Designing a nanobody against a PepSY domain-containing protein

How can a binder cover a surface that is both greasy and charged? The site on this PepSY domain-containing protein from Cardiobacterium is mostly beta strand, with valines and leucines lying among acidic side chains and lysines. Burying nonpolar groups generally helps, but covering a charge without giving it a partner carries a cost.

Target sequence: MRKILLSTLAAALTAGAAFAEVPLKALQDLPKDAYIPAGVTFIEGADDETGGVDFTVQSSGKLADIAADIQAKAQERGWTEAANEVGEDSAKFEYKKMNGNELEYSINYVLLPEGGKTQIEVVFLDERK

Starting nanobody: QVQLVESGGGLVQAGGSLRLSCAASGRTFRARYMAWFRQAPGKEREFVAAVSYDGSTYYADSVKGRFTISRDNAKNTVFLQMNSLKPEDTAVYYCAASFKNYDVVDEKRYMYWGQGTQVTVSS

Backbone model:
């Protein structure tokens, strides 16, 4: 009797997808230049391996307090404010770190209520890479 | 820096067609969703259509069957083909982009916005 070796070759999903992402696992994986409020829980994140990182963290703090904290830290870091929208149940901020005429990075924050907590969505775009 | 620039707006007769384009610029800008919103005079901005990076499409009920959204990921460009236009389609049309997999109809989820392009449909 000949045994037929059945090899299940999992189709290699090595497709050169134009949008390759590396999932992030924890707060320590996030870009060091991205300010993150203290005491948050990591929810999800991805690194597109071109200098773009998007992530979500969650805070038990009030949205308005978190927004004020981010604004204060942005000022402390000398970030240029490109956009600012603060509403009753949302906030959006766009900041840029400049070196002379060169943009080093930008960071966008979106704050939204989620299940009695504040969700903080962040996009960090590193222009140095 | 990420910038969105719309084009292709204009004046068209009811029943006519128009094709909007939105080019995203900046370094490696690769949004998970690109979308069109519109705002008629005196009205709130409303969702029109969205397309994900993988090609999944979403439409407001008012435009289904008449509008087609598509994207070219290599050029970071989104298109809106608008057929069978009606006067109630008259609005400023805004291109938007999001990096997140959330509610695609919620404008609060879109971090990047264009300046808008006017579409006017005459009766």
């Amino acid at each position: 009797m000949r045994k037929i070796l059945l090899s299940t070759l999992a189709a290699a999903l090595t497709a050169g997808a134009a949008f390759a992402e590396v999932p992030l696992k924890a707060l320590q994986d996030l870009p060091k230049d991205a300010y993150i409020p203290a005491g948050v829980t990591f929810i999800e994140g991805a690194d597109d391996e071109t200098g773009g990182v998007d992530f979500t963290v969650q805070s038990s703090g009030k949205l308005a307090d978190i927004a004020a904290d981010i604004q204060a830290k942005a000022q402390e870091r000398g970030w240029t404010e490109a956009a600012n929208e603060v509403g009753e149940d949302s906030a959006k901020f766009e900041y840029k770190k400049m070196n002379g005429n060169e943009l080093e990075y930008s960071i966008n924050y979106v704050l939204l209520p989620e299940g009695g907590k504040t969700q903080i969505e962040v996009v960090f775009l590193d222009e140095r890479k | 820096q990420v910038q969105l620039v719309e084009s292709g707006g204009g004046l068209v007769q009811a029943g006519g067609s128009l094709r909007l384009s939105c080019a995203a610029s900046g370094r490696t800008f690769r949004a998970r969703y690109m979308a069109w919103f519109r705002q008629a005079p005196g009205k709130e901005r409303e969702f029109v259509a969205a397309v994900s990076y993988d090609g999944s499409t979403y439409y407001a009920d008012s435009v289904k069957g008449r509008f087609t959204i598509s994207r070219d990921n290599a050029k970071n460009t989104v298109f809106l083909q608008m057929n069978s236009l009606k006067p109630e389609d008259t609005a400023v049309y805004y291109c938007a982009a999001s990096f997140k997999n959330y509610d695609v109809v919620d404008e609060k989820r879109y971090m990047y916005w264009g300046q808008g392009t006017q579409v006017t449909v005459s009766s």

Residues are numbered sequentially along each chain, without an antibody numbering scheme. All structures are modelled, and each effect comes from comparing predicted interfaces, with nothing measured. Every variant is made from the running best and compared with it, and substitutions are always in the binder.

What does K108I+M111F do? In the binder's CDR3, K108 rests on target L112, and M111 lies across target V110, E121, V122 and V123.

Prediction: The pair is computed to be favorable and becomes the running best. I108 packs against target V110 and makes a backbone hydrogen bond to K92, while F111 contacts target K92, N108, V110 and V123. A branched side chain and a flat ring plausibly fit these strands better than flexible chains do, though their shares cannot be separated.

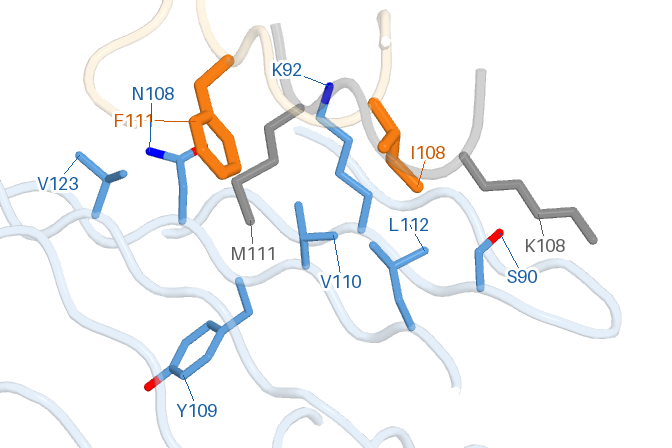
K108I and M111F near target K92, N108, V110 and V123, with old side chains gray, new ones orange and target residues blue. These views use one predicted model apiece and draw its polar contacts as dashes; the text counts only contacts that most of the models share.

How does R32Y+R109Y fare? R32 in CDR1 touches target F19 and forms salt bridges with E21 and D54, while R109 in CDR3 pairs with target E121.

Prediction: This variant is computed to be strongly unfavorable. Y32 only grazes target F19, and Y109 settles on target L112. Neutral rings cannot replace the salt bridges, which probably explains the loss.

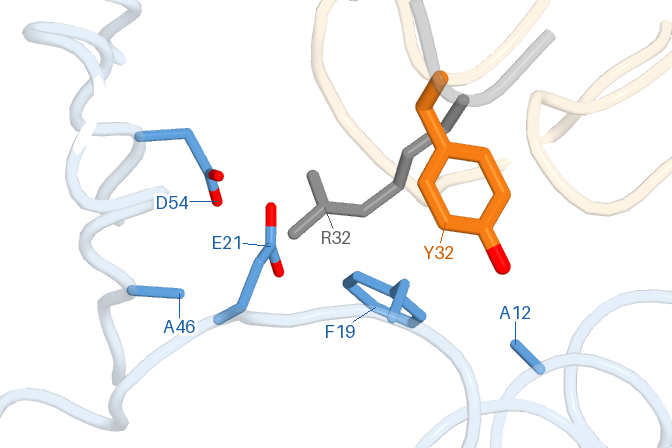
R32Y beside target F19, E21 and D54.

What about R27H+F99Y? R27 in CDR1 hydrogen-bonds to the backbone of target T50 and D126 and pairs with E127. F99 in CDR3 lies against target V123 and L125.

Prediction: The change is computed to be neutral, so the running best stays. H27 merely brushes target E127 and K129, and Y99 keeps the contact with V123. The polar contacts of R27 appear dispensable here.

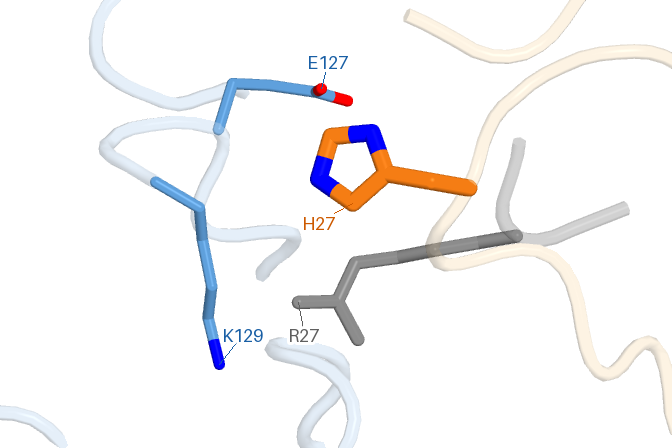
R27H near target E127 and K129, with the old binder laid onto the new pose.

What follows from R27Y+Y102S? R27 has the same backbone bonds and salt bridge, and Y102 in CDR3 leans on target E121.

Prediction: The result is computed to be unfavorable. Y27 hardly reaches target E127, S102 finds no steady partner, and the binder shifts, taking R32 off target F19. Since the previous variant gave up R27 without harm, its lost bonds alone seem an insufficient explanation.

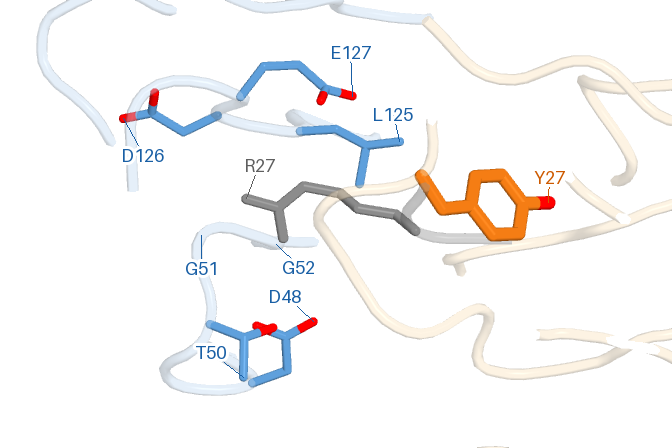
R27Y near target T50, D126 and E127.

How does the interface respond to F99R+F111W? F99 covers target V123 and L125, and F111 sits on target K92, N108, V110 and V123.

Prediction: Together they are computed to be unfavorable. R99 gains salt bridges to target D48 and D54, and W111 contacts target N108, V110, E121 and V123. But the pose moves, binder R32 and K100 lose their bridges to D54, and R27 loses its bridge to target E127. The new charge may simply displace existing pairs, or the larger ring may force the move.

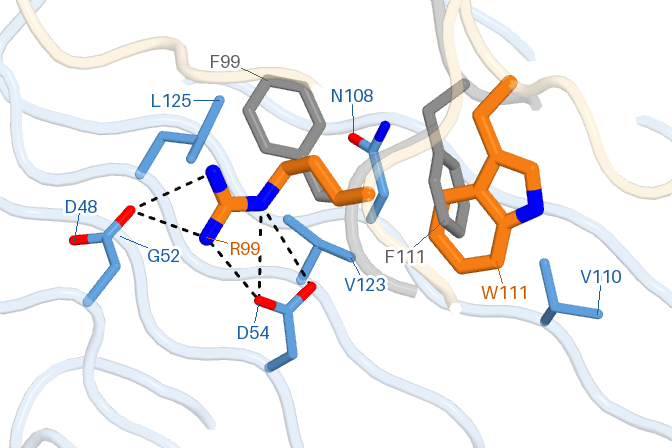
F99R and F111W among target D48, D54, V110, V123 and L125.

What happens with R32L+R109Y? R32 touches target F19 and bridges to E21 and D54, and R109 bridges to target E121.

Prediction: This is computed to be highly unfavorable, and the model cannot place the binder with confidence. There are no reliable contacts to interpret, but again both positive charges are gone from an acidic surface.

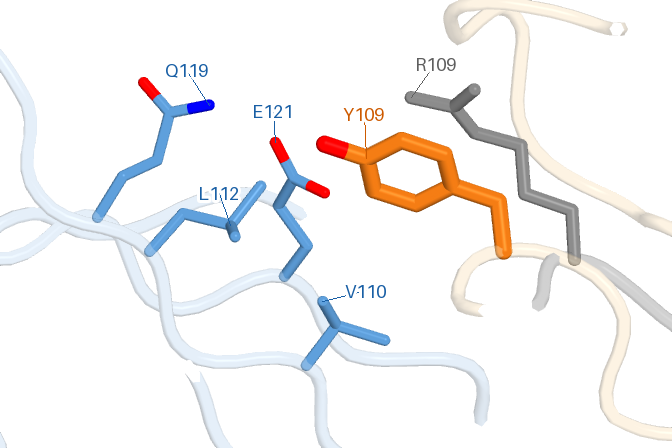
R109Y near target V110, L112 and E121.

And R32K+Y102V? R32 has those same partners, and Y102 rests against target E121.

Prediction: The pair is computed to make little difference and is not kept. K32 preserves the contact with target F19 and both salt bridges, while V102 scarcely meets target E121. This suggests that either positive side chain serves at 32, and that the ring at 102 adds little.

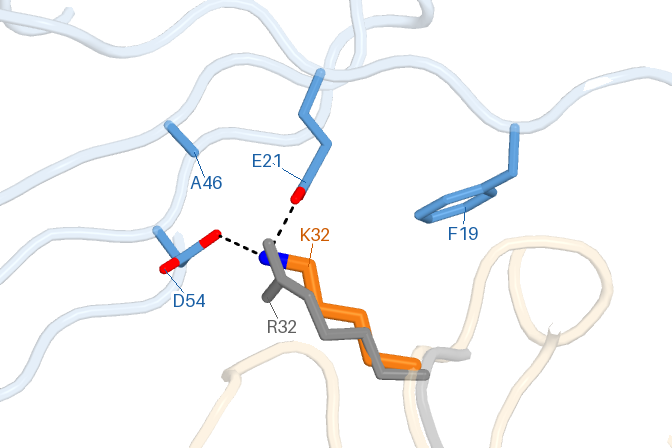
R32K beside target F19, E21 and D54.

What is the effect of Y58E+K100F? Y58 in CDR2 has no steady target contact. K100 in CDR3 forms a salt bridge with target D54, hydrogen-bonds to T56 and the F55 backbone, and lies along E121 and V123.

Prediction: The variant is computed to be strongly favorable and is the new running best. F100 spreads over target N108, V110, E121, V122 and V123, while E58 stays out of contact. Burying this valine-rich patch probably outweighs the lysine's polar bonds, although F100 is not tested apart from E58.

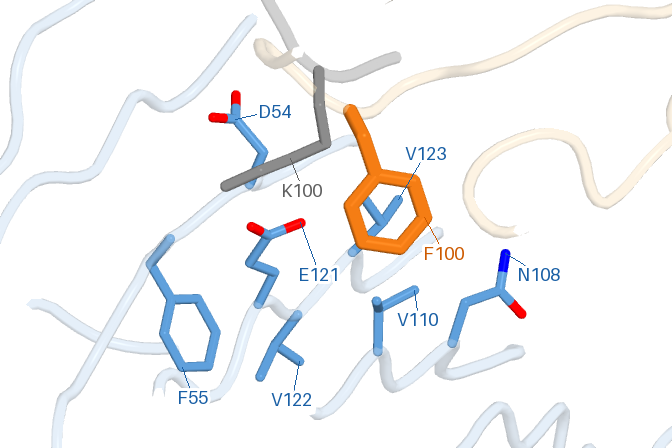
K100F among target D54, N108, V110, E121 and V123.

How does R109K+F111L compare? R109 pairs with target E121, and F111 now contacts target K92, E94, N108 and V110.

Prediction: It is computed to be markedly unfavorable. K109 still pairs with target E121 but comes near the like charge of target R2, and L111 touches only target N108 and V123. The pose shifts, and binder F100 leaves N108. Repulsion, the missing ring or both could be responsible.

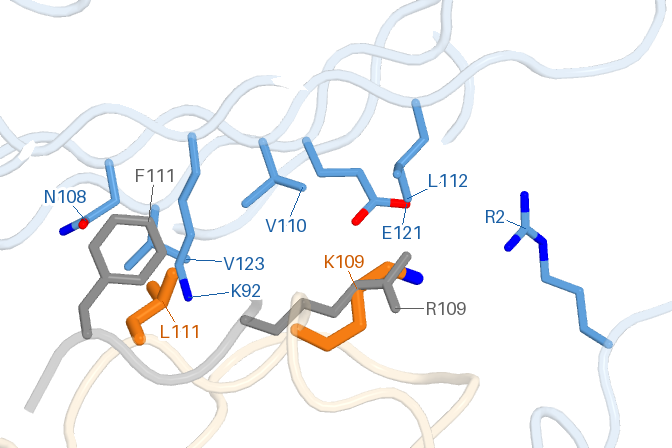
R109K and F111L near target R2, N108, E121 and V123.

What comes of F99M+R109L? F99 packs against target V123 and L125, and R109 holds its salt bridge to target E121.

Prediction: These substitutions are computed to be very unfavorable. M99 retains only target V123, L109 turns to target V110, and binder F100 loses target N108, V110 and V122. The leucine gives up a charge pair and may also compete with F100 for the same surface.

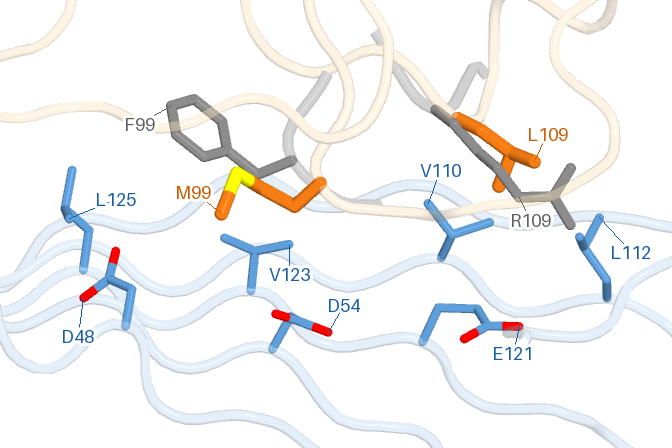
F99M and R109L near target V110, E121, V123 and L125.

What does F99P+F100L bring? F99 lies on target V123 and L125, and F100 spans target N108, V110 and E121 through V123.

Prediction: The outcome is computed to be unfavorable. P99 and L100 both contact target D54 and V123 in a shifted pose, and binder Y112 loses its hydrogen bond to target N108. The smaller side chains seem to cover less of the patch, and proline may also constrain the loop.

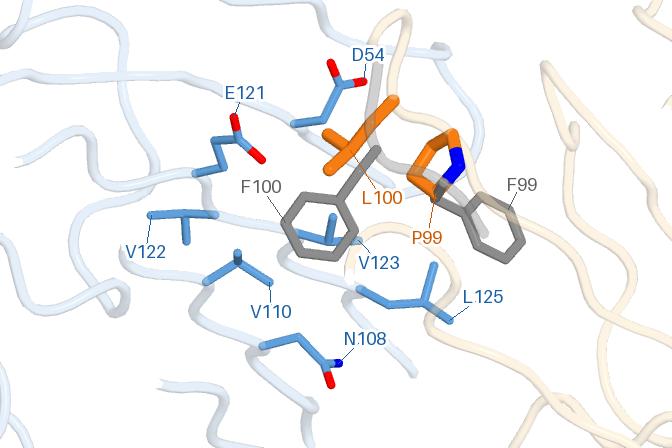
F99P and F100L near target D54, V110, V123 and L125.

How about F100K+F111Y? F100 occupies the patch around target V110 and V123, and F111 touches target K92, E94, N108 and V110.

Prediction: The combination is computed to be strongly unfavorable. K100 bonds to target T56 and the F55 backbone and lies against E121, while Y111 contacts target V110 and V123. This fits the idea that position 100 contributes more through burial than through hydrogen bonds, though the added hydroxyl at 111 may also cost something.

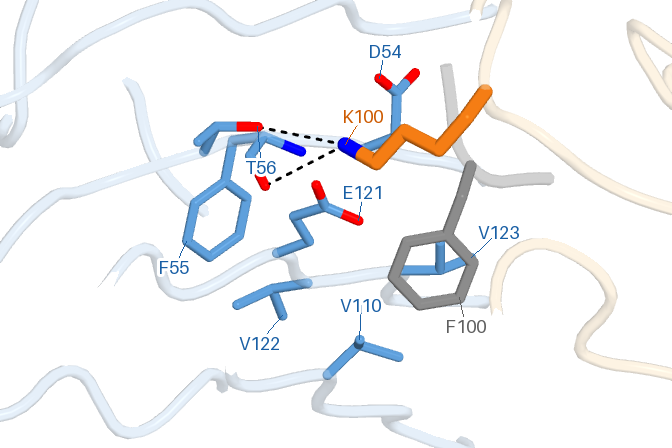
F100K near target F55, T56, V110 and E121.

What does F29G+Y102S change? F29 in CDR1 makes no steady target contact. Y102 now hydrogen-bonds to target E44 and T56 and leans on E121.

Prediction: This pair is computed to be favorable and is carried forward as the running best. S102 hydrogen-bonds to target E121, and G29 remains out of contact. Serine found no partner in the earlier variant with R27Y, so any benefit presumably depends on its surroundings, which now include F100. Glycine might help through loop shape, which the contacts do not reveal.

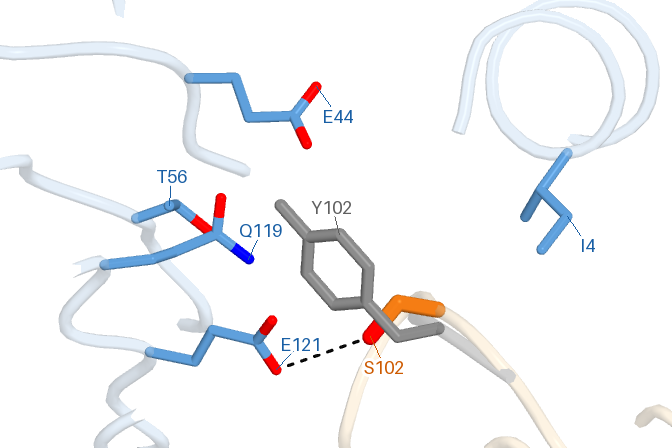
Y102S near target E44, T56 and E121.

How does R30F+F111S turn out? R30 in CDR1 only skims target F19 and T50, while F111 lies on target K92, E94, N108 and V110.

Prediction: A large unfavorable effect is computed. F30 packs against target F19 and S111 hydrogen-bonds to target E94 and N108, but the binder shifts. Exposed hydrogen bonds, which compete with water, are probably poor compensation for the ring's packing.

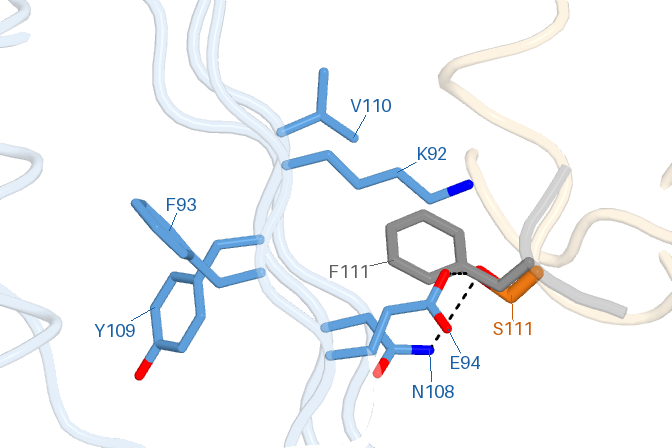
F111S near target K92, E94, N108 and V110.

What results from F99P+F100R? F99 contacts target V123 and L125, and F100 covers target N108, V110 and E121 through V123.

Prediction: The variant is computed to be highly unfavorable. P99 keeps target V123, and R100 pairs with target E44 and bonds to T56 and the F55 backbone. The pose moves, breaking the links from binder R32 to target D54 and from binder S102 to target E121. Like lysine, arginine appears to reach for polar partners and leave V110 less covered.

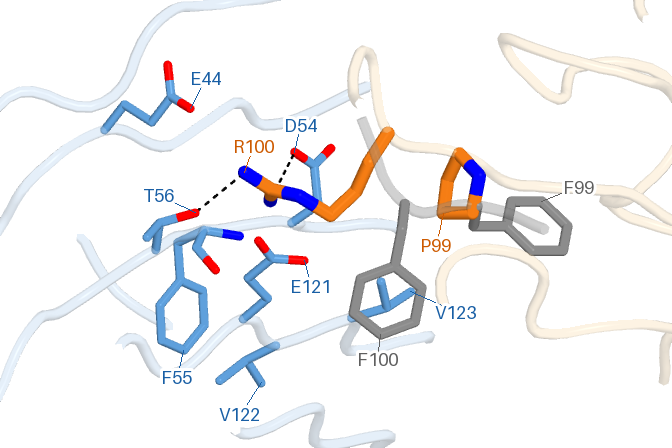
F99P and F100R near target E44, D54, T56 and V123.

What happens with F100K+F111M? F100 lies over the target's valine patch, and F111 over target K92, E94, N108 and V110.

Prediction: Restoring these starting residues is computed to be strongly unfavorable. K100 regains its salt bridge to target D54, and M111 contacts target N108, V110, E121 and V123. The pose shifts, and binder S102 and I108 lose their hydrogen bonds. Flexible chains again seem to fit these strands less well than rings.

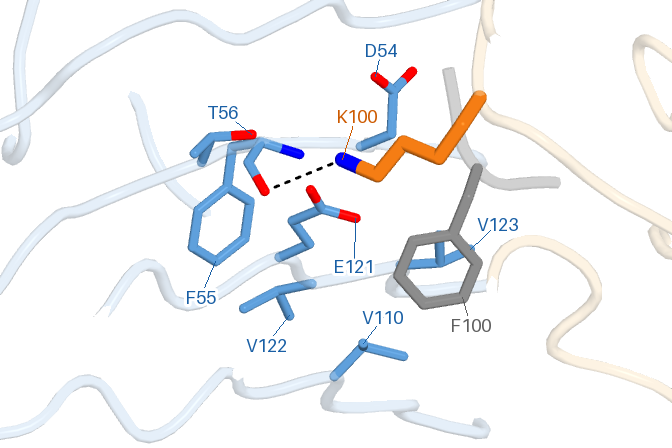
F100K near target D54, F55 and E121.

The overall best design carries F29G+Y58E+K100F+Y102S+K108I+M111F. It is computed to be far more favorable than the start, and its interface is predicted with confidence.

Final nanobody: QVQLVESGGGLVQAGGSLRLSCAASGRTGRARYMAWFRQAPGKEREFVAAVSYDGSTEYADSVKGRFTISRDNAKNTVFLQMNSLKPEDTAVYYCAASFFNSDVVDEIRYFYWGQGTQVTVSS

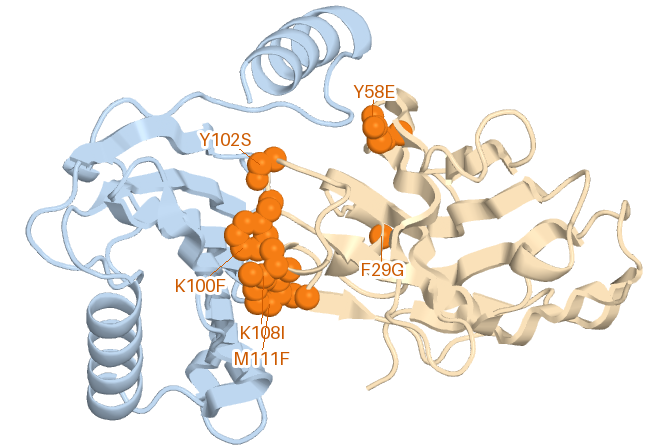
The whole final complex, with the target pale blue, the binder pale orange and side chains that differ from the start as orange spheres.

What, then, does this target want? The predictions favor an aromatic CDR3 core, with phenylalanine at binder positions 100 and 111 covering the strands around target N108, V110 and V123, and a ring at 99 beside V123. Binder I108 adds packing on target K92 and V110, and S102 can bond to target E121. Around this core they favor a positive side chain at binder 32 for target E21 and D54, and arginine at 109 for target E121. Binder position 27 seems more tolerant, and 29 and 58 make no steady contact.

The predictions disfavor removing the charges at 32 and 109 together, replacing R109, and putting charged or smaller side chains in place of the core rings, even when new polar bonds form. Because the substitutions all come in pairs, these preferences for single positions remain inferences.